The target is the phasin protein from Beggiatoa.

Target sequence: MSENLQQWSGLNKNTIDSFQQFAEINRNLFTGLAQQQMNLISLYMESGTKYMEAISQAKNFQDVLSAQSTAFEEFNRKVLENFRTTMEMMVGVKTQLVSLAEQNTKDVAGFNPILKLVK

Starting binder sequence: DDDEEEEIKKKLKDFEEVIKILKKFSEYFFKKFEKSGSKNGFGLPFLSPFGTFYEILEKIYKKFYKNFFKN

The two are predicted to dock like this:
Amino acid sequence: MSENLQQWSGLNKNTIDSFQQFAEINRNLFTGLAQQQMNLISLYMESGTKYMEAISQAKNFQDVLSAQSTAFEEFNRKVLENFRTTMEMMVGVKTQLVSLAEQNTKDVAGFNPILKLVK
Amino acid sequence: DDDEEEEIKKKLKDFEEVIKILKKFSEYFFKKFEKSGSKNGFGLPFLSPFGTFYEILEKIYKKFYKNFFKN
């Protein structure tokens, strides 16, 4: 039960448990943000393809402007959706960080700056 | 349009706030493990990159969305 503590002999078990929870929060955050960044790249490539297709099929300049405007509006809406999804994930991360900070309120000197930010 | 821009600015501030909290947690644990002898080489290889990781995320995320929705 204390095998992991041989290298951490100056740390109590509550600190190690809190650190492990912090590591889990970071793992979930990194995974989620990476997925959202990959989705953005896919959206950009899709929009570029639609723009090139609209140009290649245009019969007049008004056709180009109309198709481009529609494609751009859809692209912006999808980027906004991606942004809102990312922000919802960040709200979840904040909730987890608040809970973690509350579990460590006995270390007032170390956690007071954190507790002021989460308030 | 202006309502969307204001909403985006507010959410970007919320994003920045979460990054600040993550940085403070990372600093807290780094100092705890540094004082307890993590200097023996088995300390915290993943904590060393957290500060850089958060800065990269904040730069990419704020710069892209801020510039994209600016106009």

Nothing here has been tested at the bench: all structures and effects on binding are computed predictions.

## Variant 1

In the binder's second helix, F64 rests against the target's L40. What does F to W at position 64 do?

Predicted binding is improved, and this variant becomes the parent. W64 meets the target's V79, L80 and F83, so the larger ring probably covers this hydrophobic patch more fully.

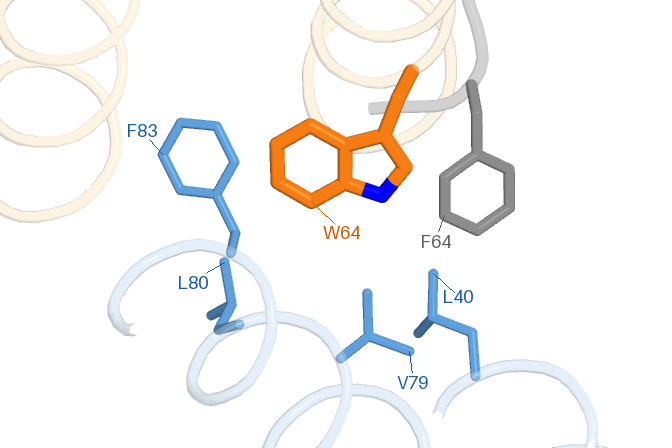
F to W at position 64, with the old side chain gray, the new one orange, and target L40, V79, L80 and F83 blue. Here and below, any dashes link polar atoms that lie close in one sampled model; some don't hold up in repeat predictions, and the text doesn't count them.

## Variant 2

F25, in the binder's first helix, nestles among the target's F22, L97, L100, A101, F111 and I114. How does F to L at position 25 fare?

The variant is predicted to bind more weakly and is dropped. Leucine loses touch with L100, F111 and I114, suggesting that it fills the pocket less completely.

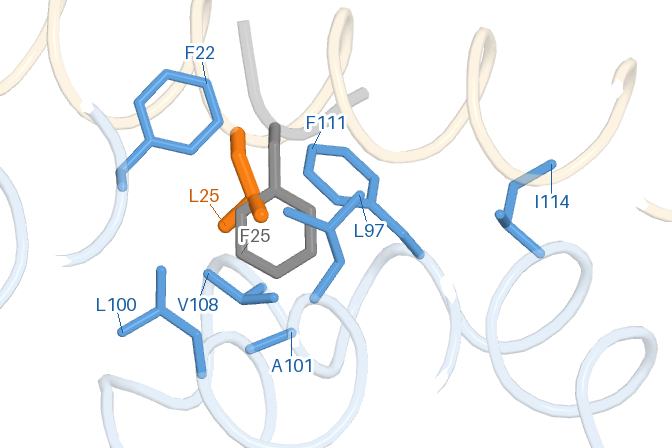
F to L at position 25, among target F22, L97, L100, A101, F111 and I114.

## Variant 3

The binder's I21, in the first helix, touches target K94, L97, L117 and V118. What follows from I to E at position 21?

Predicted binding is greatly reduced, so the parent stays. No reliable bound arrangement emerges, plausibly because burying a charge among mostly nonpolar side chains is costly.

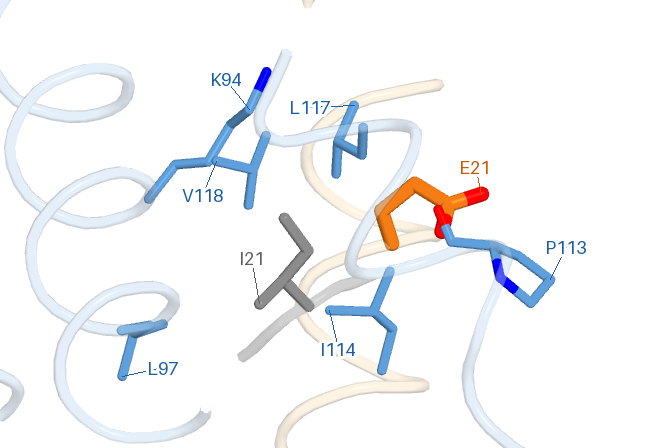
I to E at position 21, near target K94, L97, L117 and V118.

## Variant 4

Y28, in the binder's first helix, hydrogen-bonds to target D107 and lies against G110 and F111. How much does Y to F at position 28 matter?

Predicted binding is essentially unchanged, and the parent is kept. The ring still meets G110 and F111, so the lost hydrogen bond appears to contribute little.

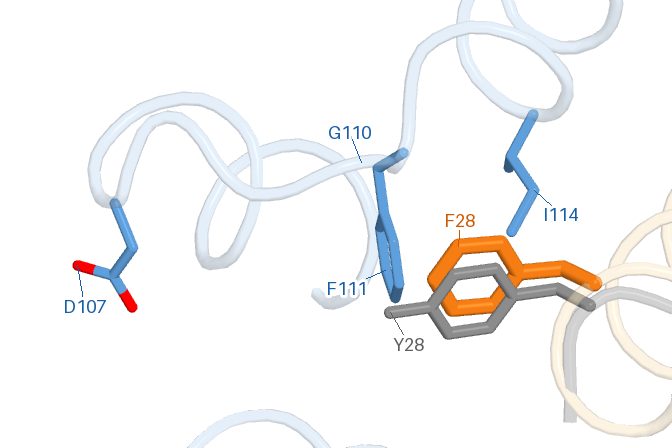
Y to F at position 28, beside target D107, G110 and F111.

## Variant 5

In the binder's first helix, E4 touches target L80 and forms a salt bridge with R84, while V18 meets target M90 and K94. What comes of E to D at position 4 with V to I at position 18?

The pair underperforms in silico and is discarded. D4 keeps the salt bridge but leaves L80, and I18 keeps the same partners. Shorter reach or crowding could be responsible, but neither mutation is tested alone.

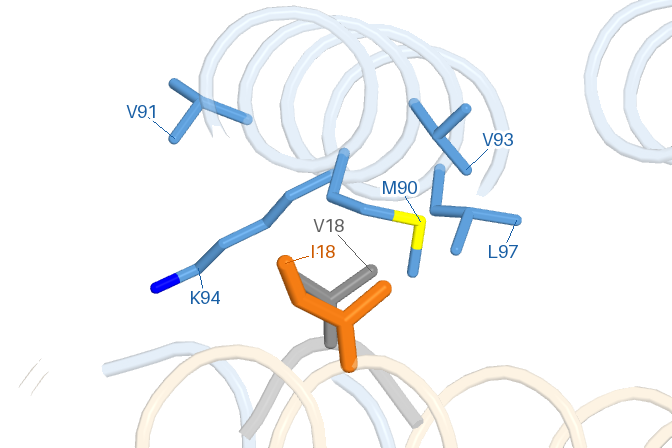
V to I at position 18, near target M90, V93 and K94.

## Variant 6

K39, in the binder's first helix, has no lasting contact with the target. What is the effect of K to E at position 39?

Predicted binding stays about level, and the parent remains. Glutamate finds no steady partner either, which probably explains why reversing the charge matters so little.

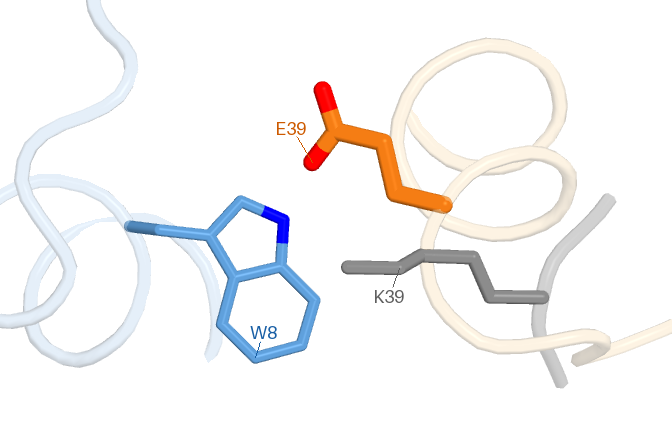
K to E at position 39, with target W8 and the old binder superimposed on the new pose.

## Variant 7

The binder's K11, in the first helix, lies across target F83 and M87, and its F25 fills the pocket around target L97. What happens with K to G at position 11 plus F to L at position 25?

The variant roughly matches the parent in silico and is not adopted. Glycine only grazes F83 and M87, while L25 reaches target F22, L97 and F111. These contacts do not explain why the penalty for L25 alone disappears.

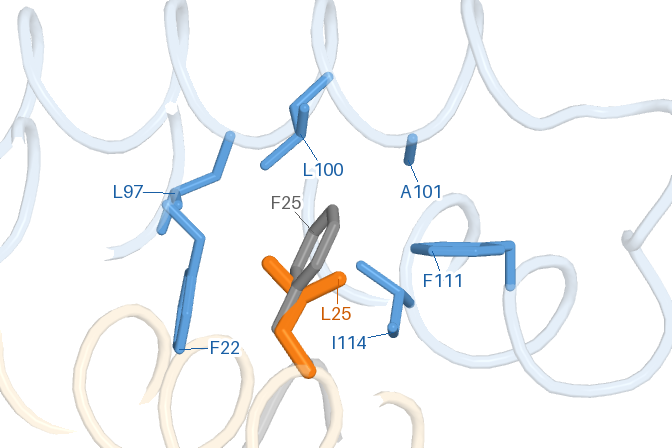
F to L at position 25, with target F22, L97 and F111.

## Variant 8

The binder's E17, in the first helix, forms a salt bridge with target K94, while its loop residue F46 has no steady partner. What about E to D at position 17 with F to T at position 46?

This is a better predicted binder and becomes the parent. D17 keeps the bridge, and T46 makes no lasting contact. The binder's D14 now also pairs with K94, although bridges to target R84 are lost. Better charge pairing at K94 may help, but neither mutation can be credited separately.

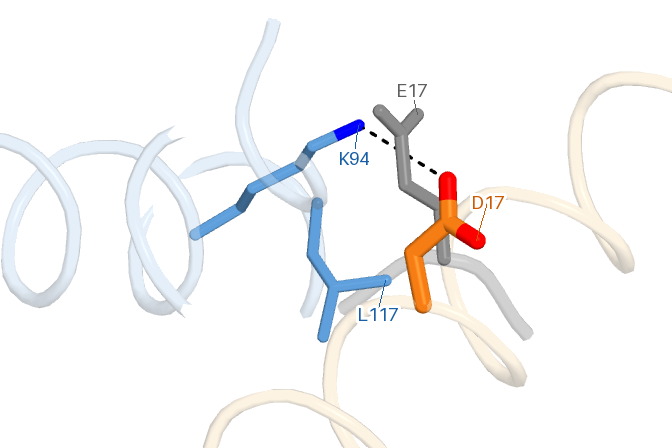
E to D at position 17, with target K94 and L117.

## Variant 9

In the binder's first helix, K20 touches target L117, and L22 touches target F22 and L97. How does K to L at position 20 with L to N at position 22 turn out?

It is predicted to bind far more weakly and is set aside. The binder shifts, L20 leaves L117, and N22 trades L97 for a hydrogen bond to target N26. A polar group in a hydrophobic seam is a plausible cause, though either mutation could contribute.

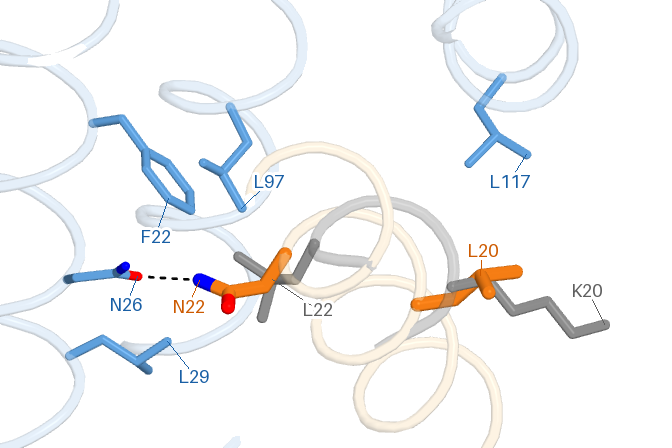
L to N at position 22 and K to L at position 20, with target F22, N26, L97 and L117.

## Variant 10

K24, in the binder's first helix, touches target I114, which also lines the pocket holding the binder's F25. What results from K to F at position 24 plus F to L at position 25?

Predicted binding is sharply reduced, leaving the parent in place. The binder moves, with F24 meeting target T105, N112 and I114, and L25 retaining only target F22 and A101. The new ring apparently cannot substitute for one inside the pocket.

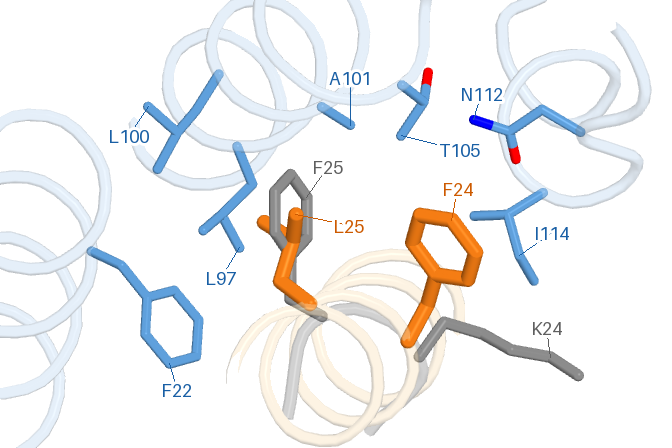
K to F at position 24 and F to L at position 25, with target F22, A101, T105, N112 and I114.

## Variant 11

The binder's F15, in the first helix, sits against target M87 and M90, and its K20 against target L117. What do F to H at position 15 and K to R at position 20 do together?

They give a much poorer predicted binder, which is dropped. H15 still meets both methionines, R20 scarcely reaches L117, and the second helix rearranges its contacts. Histidine may be too polar here, though its effect is not isolated.

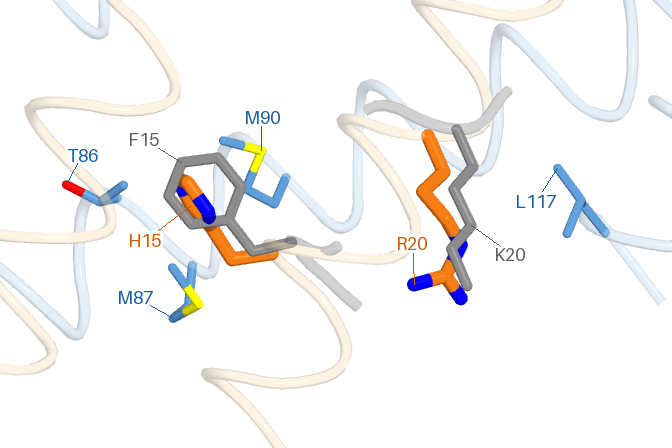
F to H at position 15 and K to R at position 20, with target M87, M90 and L117.

## Variant 12

The binder's K11 contacts target F83 and M87, and its F25 occupies the pocket around target L97. How does K to L at position 11 combine with F to L at position 25?

The combination underperforms badly in silico and is not kept. L11 loses F83, L25 loses target L100 and I114, and the binder shifts, breaking its K32 salt bridge to target D107. Loosening both sites may be the cause, but that leaves the tolerance of glycine in variant 7, on an earlier parent, unexplained.

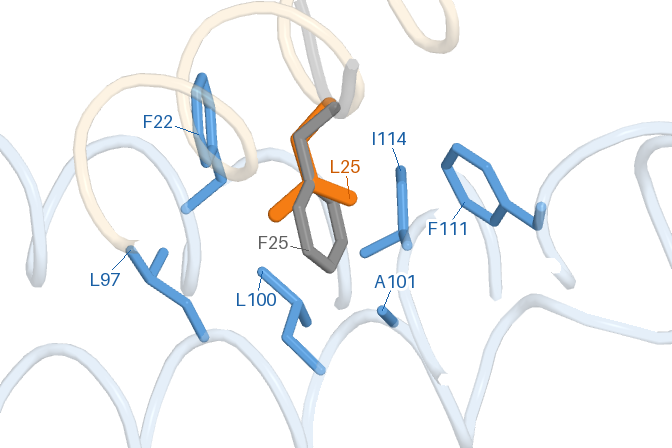
F to L at position 25, surrounded by target F22, L97, L100, A101, F111 and I114.

## Variant 13

The binder's I21 now touches target L97, L117 and V118. What does I to L at position 21 bring?

Predicted binding is about the same, so isoleucine stays. Leucine keeps L97 and exchanges the others for target I114. Taken with the glutamate result, this suggests that hydrophobicity matters more here than exact shape.

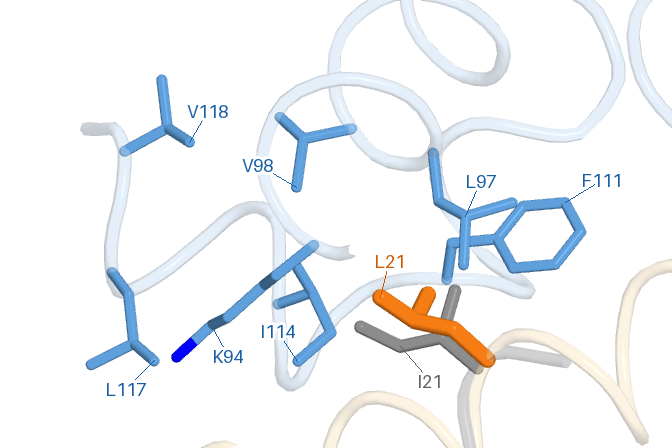
I to L at position 21, near target L97, I114, L117 and V118.

## Variant 14

The binder's K24 leans on target I114. What is the outcome of K to Y at position 24?

The variant is predicted to bind much more weakly and is rejected. Tyrosine keeps I114 and hydrogen-bonds to the backbone of target G110 and F111, but the binder's I21 loses target L117 and V118. As in variant 10, a ring here may gain local contacts at its neighbors' expense.

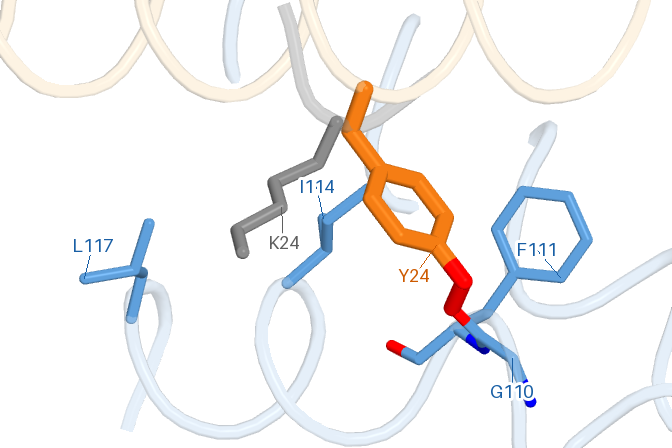
K to Y at position 24, beside target G110, F111, I114 and L117.

## Variant 15

The binder's first-helix F29 meets target S18, F19 and F22, while its second-helix F68 meets target L80 and F83. Where does F to L at position 29 with F to M at position 68 lead?

Predicted binding falls steeply, and the parent stands. The binder cannot be placed with confidence. One or both rings probably provide packing that the replacements cannot.

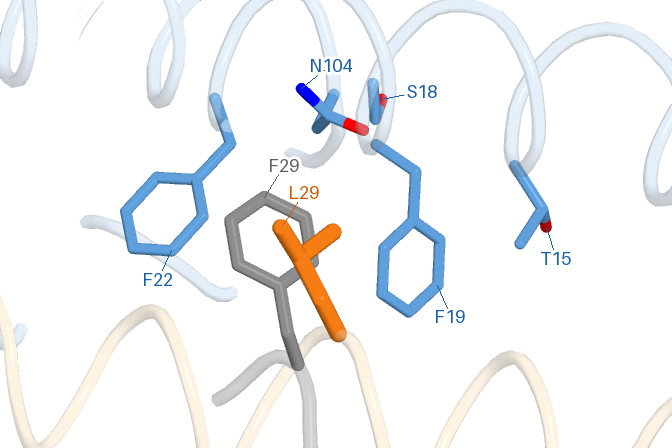
F to L at position 29, with target S18, F19 and F22.

## Variant 16

In the binder's first helix, L12 touches target F83, and F33 touches target L11 and F19. What happens with L to Q at position 12 and F to D at position 33?

The result is a far poorer predicted binder, and it is discarded. There is no dependable pose to inspect. Both mutations put polar groups against greasy surfaces, so either could be at fault.

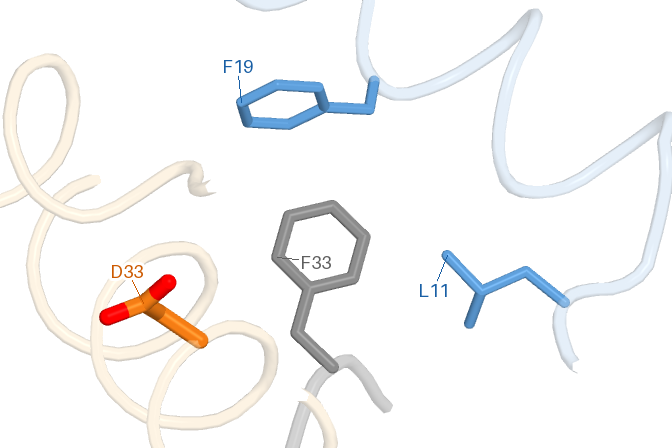
F to D at position 33, near target L11 and F19, with the variant superimposed on the parent's pose.

## Variant 17

The binder's K20 contacts target L117, and its F25 sits in the pocket that includes target A101 and I114. How does K to L at position 20 fare with F to M at position 25?

It underperforms the parent by a wide margin in silico and is not carried forward. L20 has no steady partner, and methionine stays in the pocket but misses A101 and I114. Lost packing at either position could account for this.

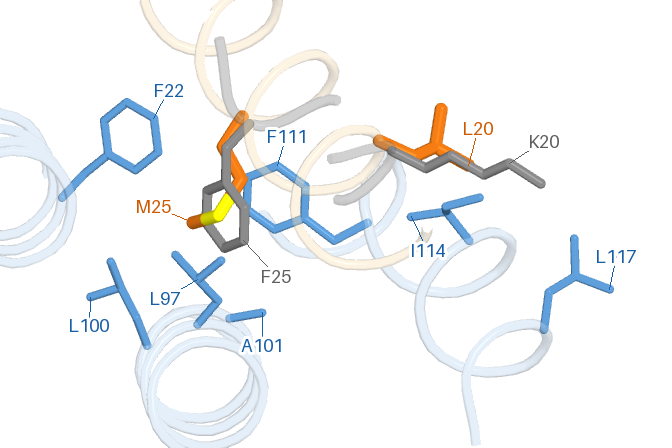
F to M at position 25 and K to L at position 20, with target F22, L97, A101, I114 and L117.

## Variant 18

The binder's K11 touches target F83 and M87, and its F15 touches target M87 and M90. What follows from K to I at position 11 with F to L at position 15?

Predicted binding is greatly reduced, and the parent is retained. I11 keeps both partners, L15 loses M87, and the binder's L12 leaves F83. Losing the phenyl ring is a possible cause, consistent with variant 11, though neither variant isolates it.

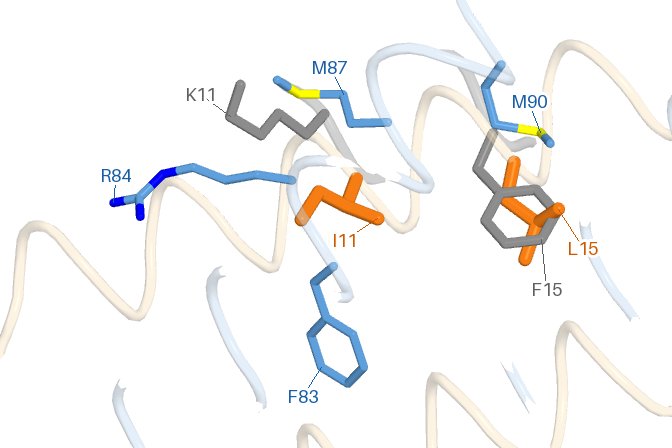
K to I at position 11 and F to L at position 15, with target F83, M87 and M90.

## What the predictions favor

The best design overall is variant 8, which outperforms the start in silico. It carries F to W at position 64, E to D at position 17 and F to T at position 46.

Final binder sequence: DDDEEEEIKKKLKDFEDVIKILKKFSEYFFKKFEKSGSKNGFGLPTLSPFGTFYEILEKIYKKWYKNFFKN

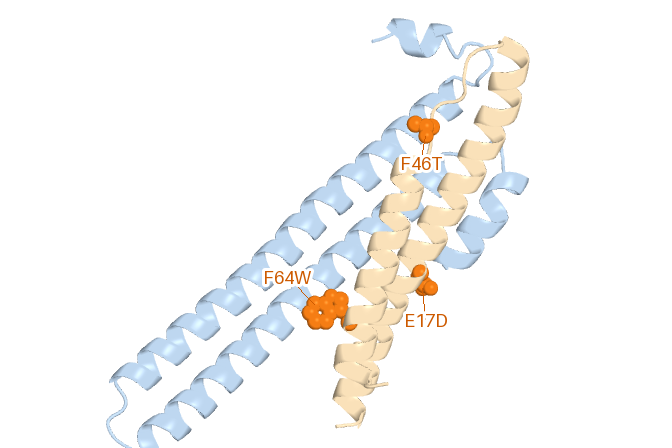
The final complex, with the target pale blue, the binder pale orange, and side chains that differ from the start as orange spheres.

The predictions favor a binder with a long hydrophobic face rich in aromatic rings. Phenylalanine at position 25 suits the pocket around target F22, L97 and F111, and tryptophan at 64 suits the patch around target V79 and F83. Position 21 takes isoleucine or leucine, and position 28 takes tyrosine or phenylalanine. Paired mutations suggest, less firmly, keeping phenylalanine at 15, 29, 33 and 68, leucine at 12 and 22, lysine at 20, and acidic residues at 14 and 17 facing target K94.

The predictions disfavor charged or polar replacements in the hydrophobic face, most variants that give up its rings, and aromatic residues in place of the binder's K24, where new contacts come with the loss of existing ones.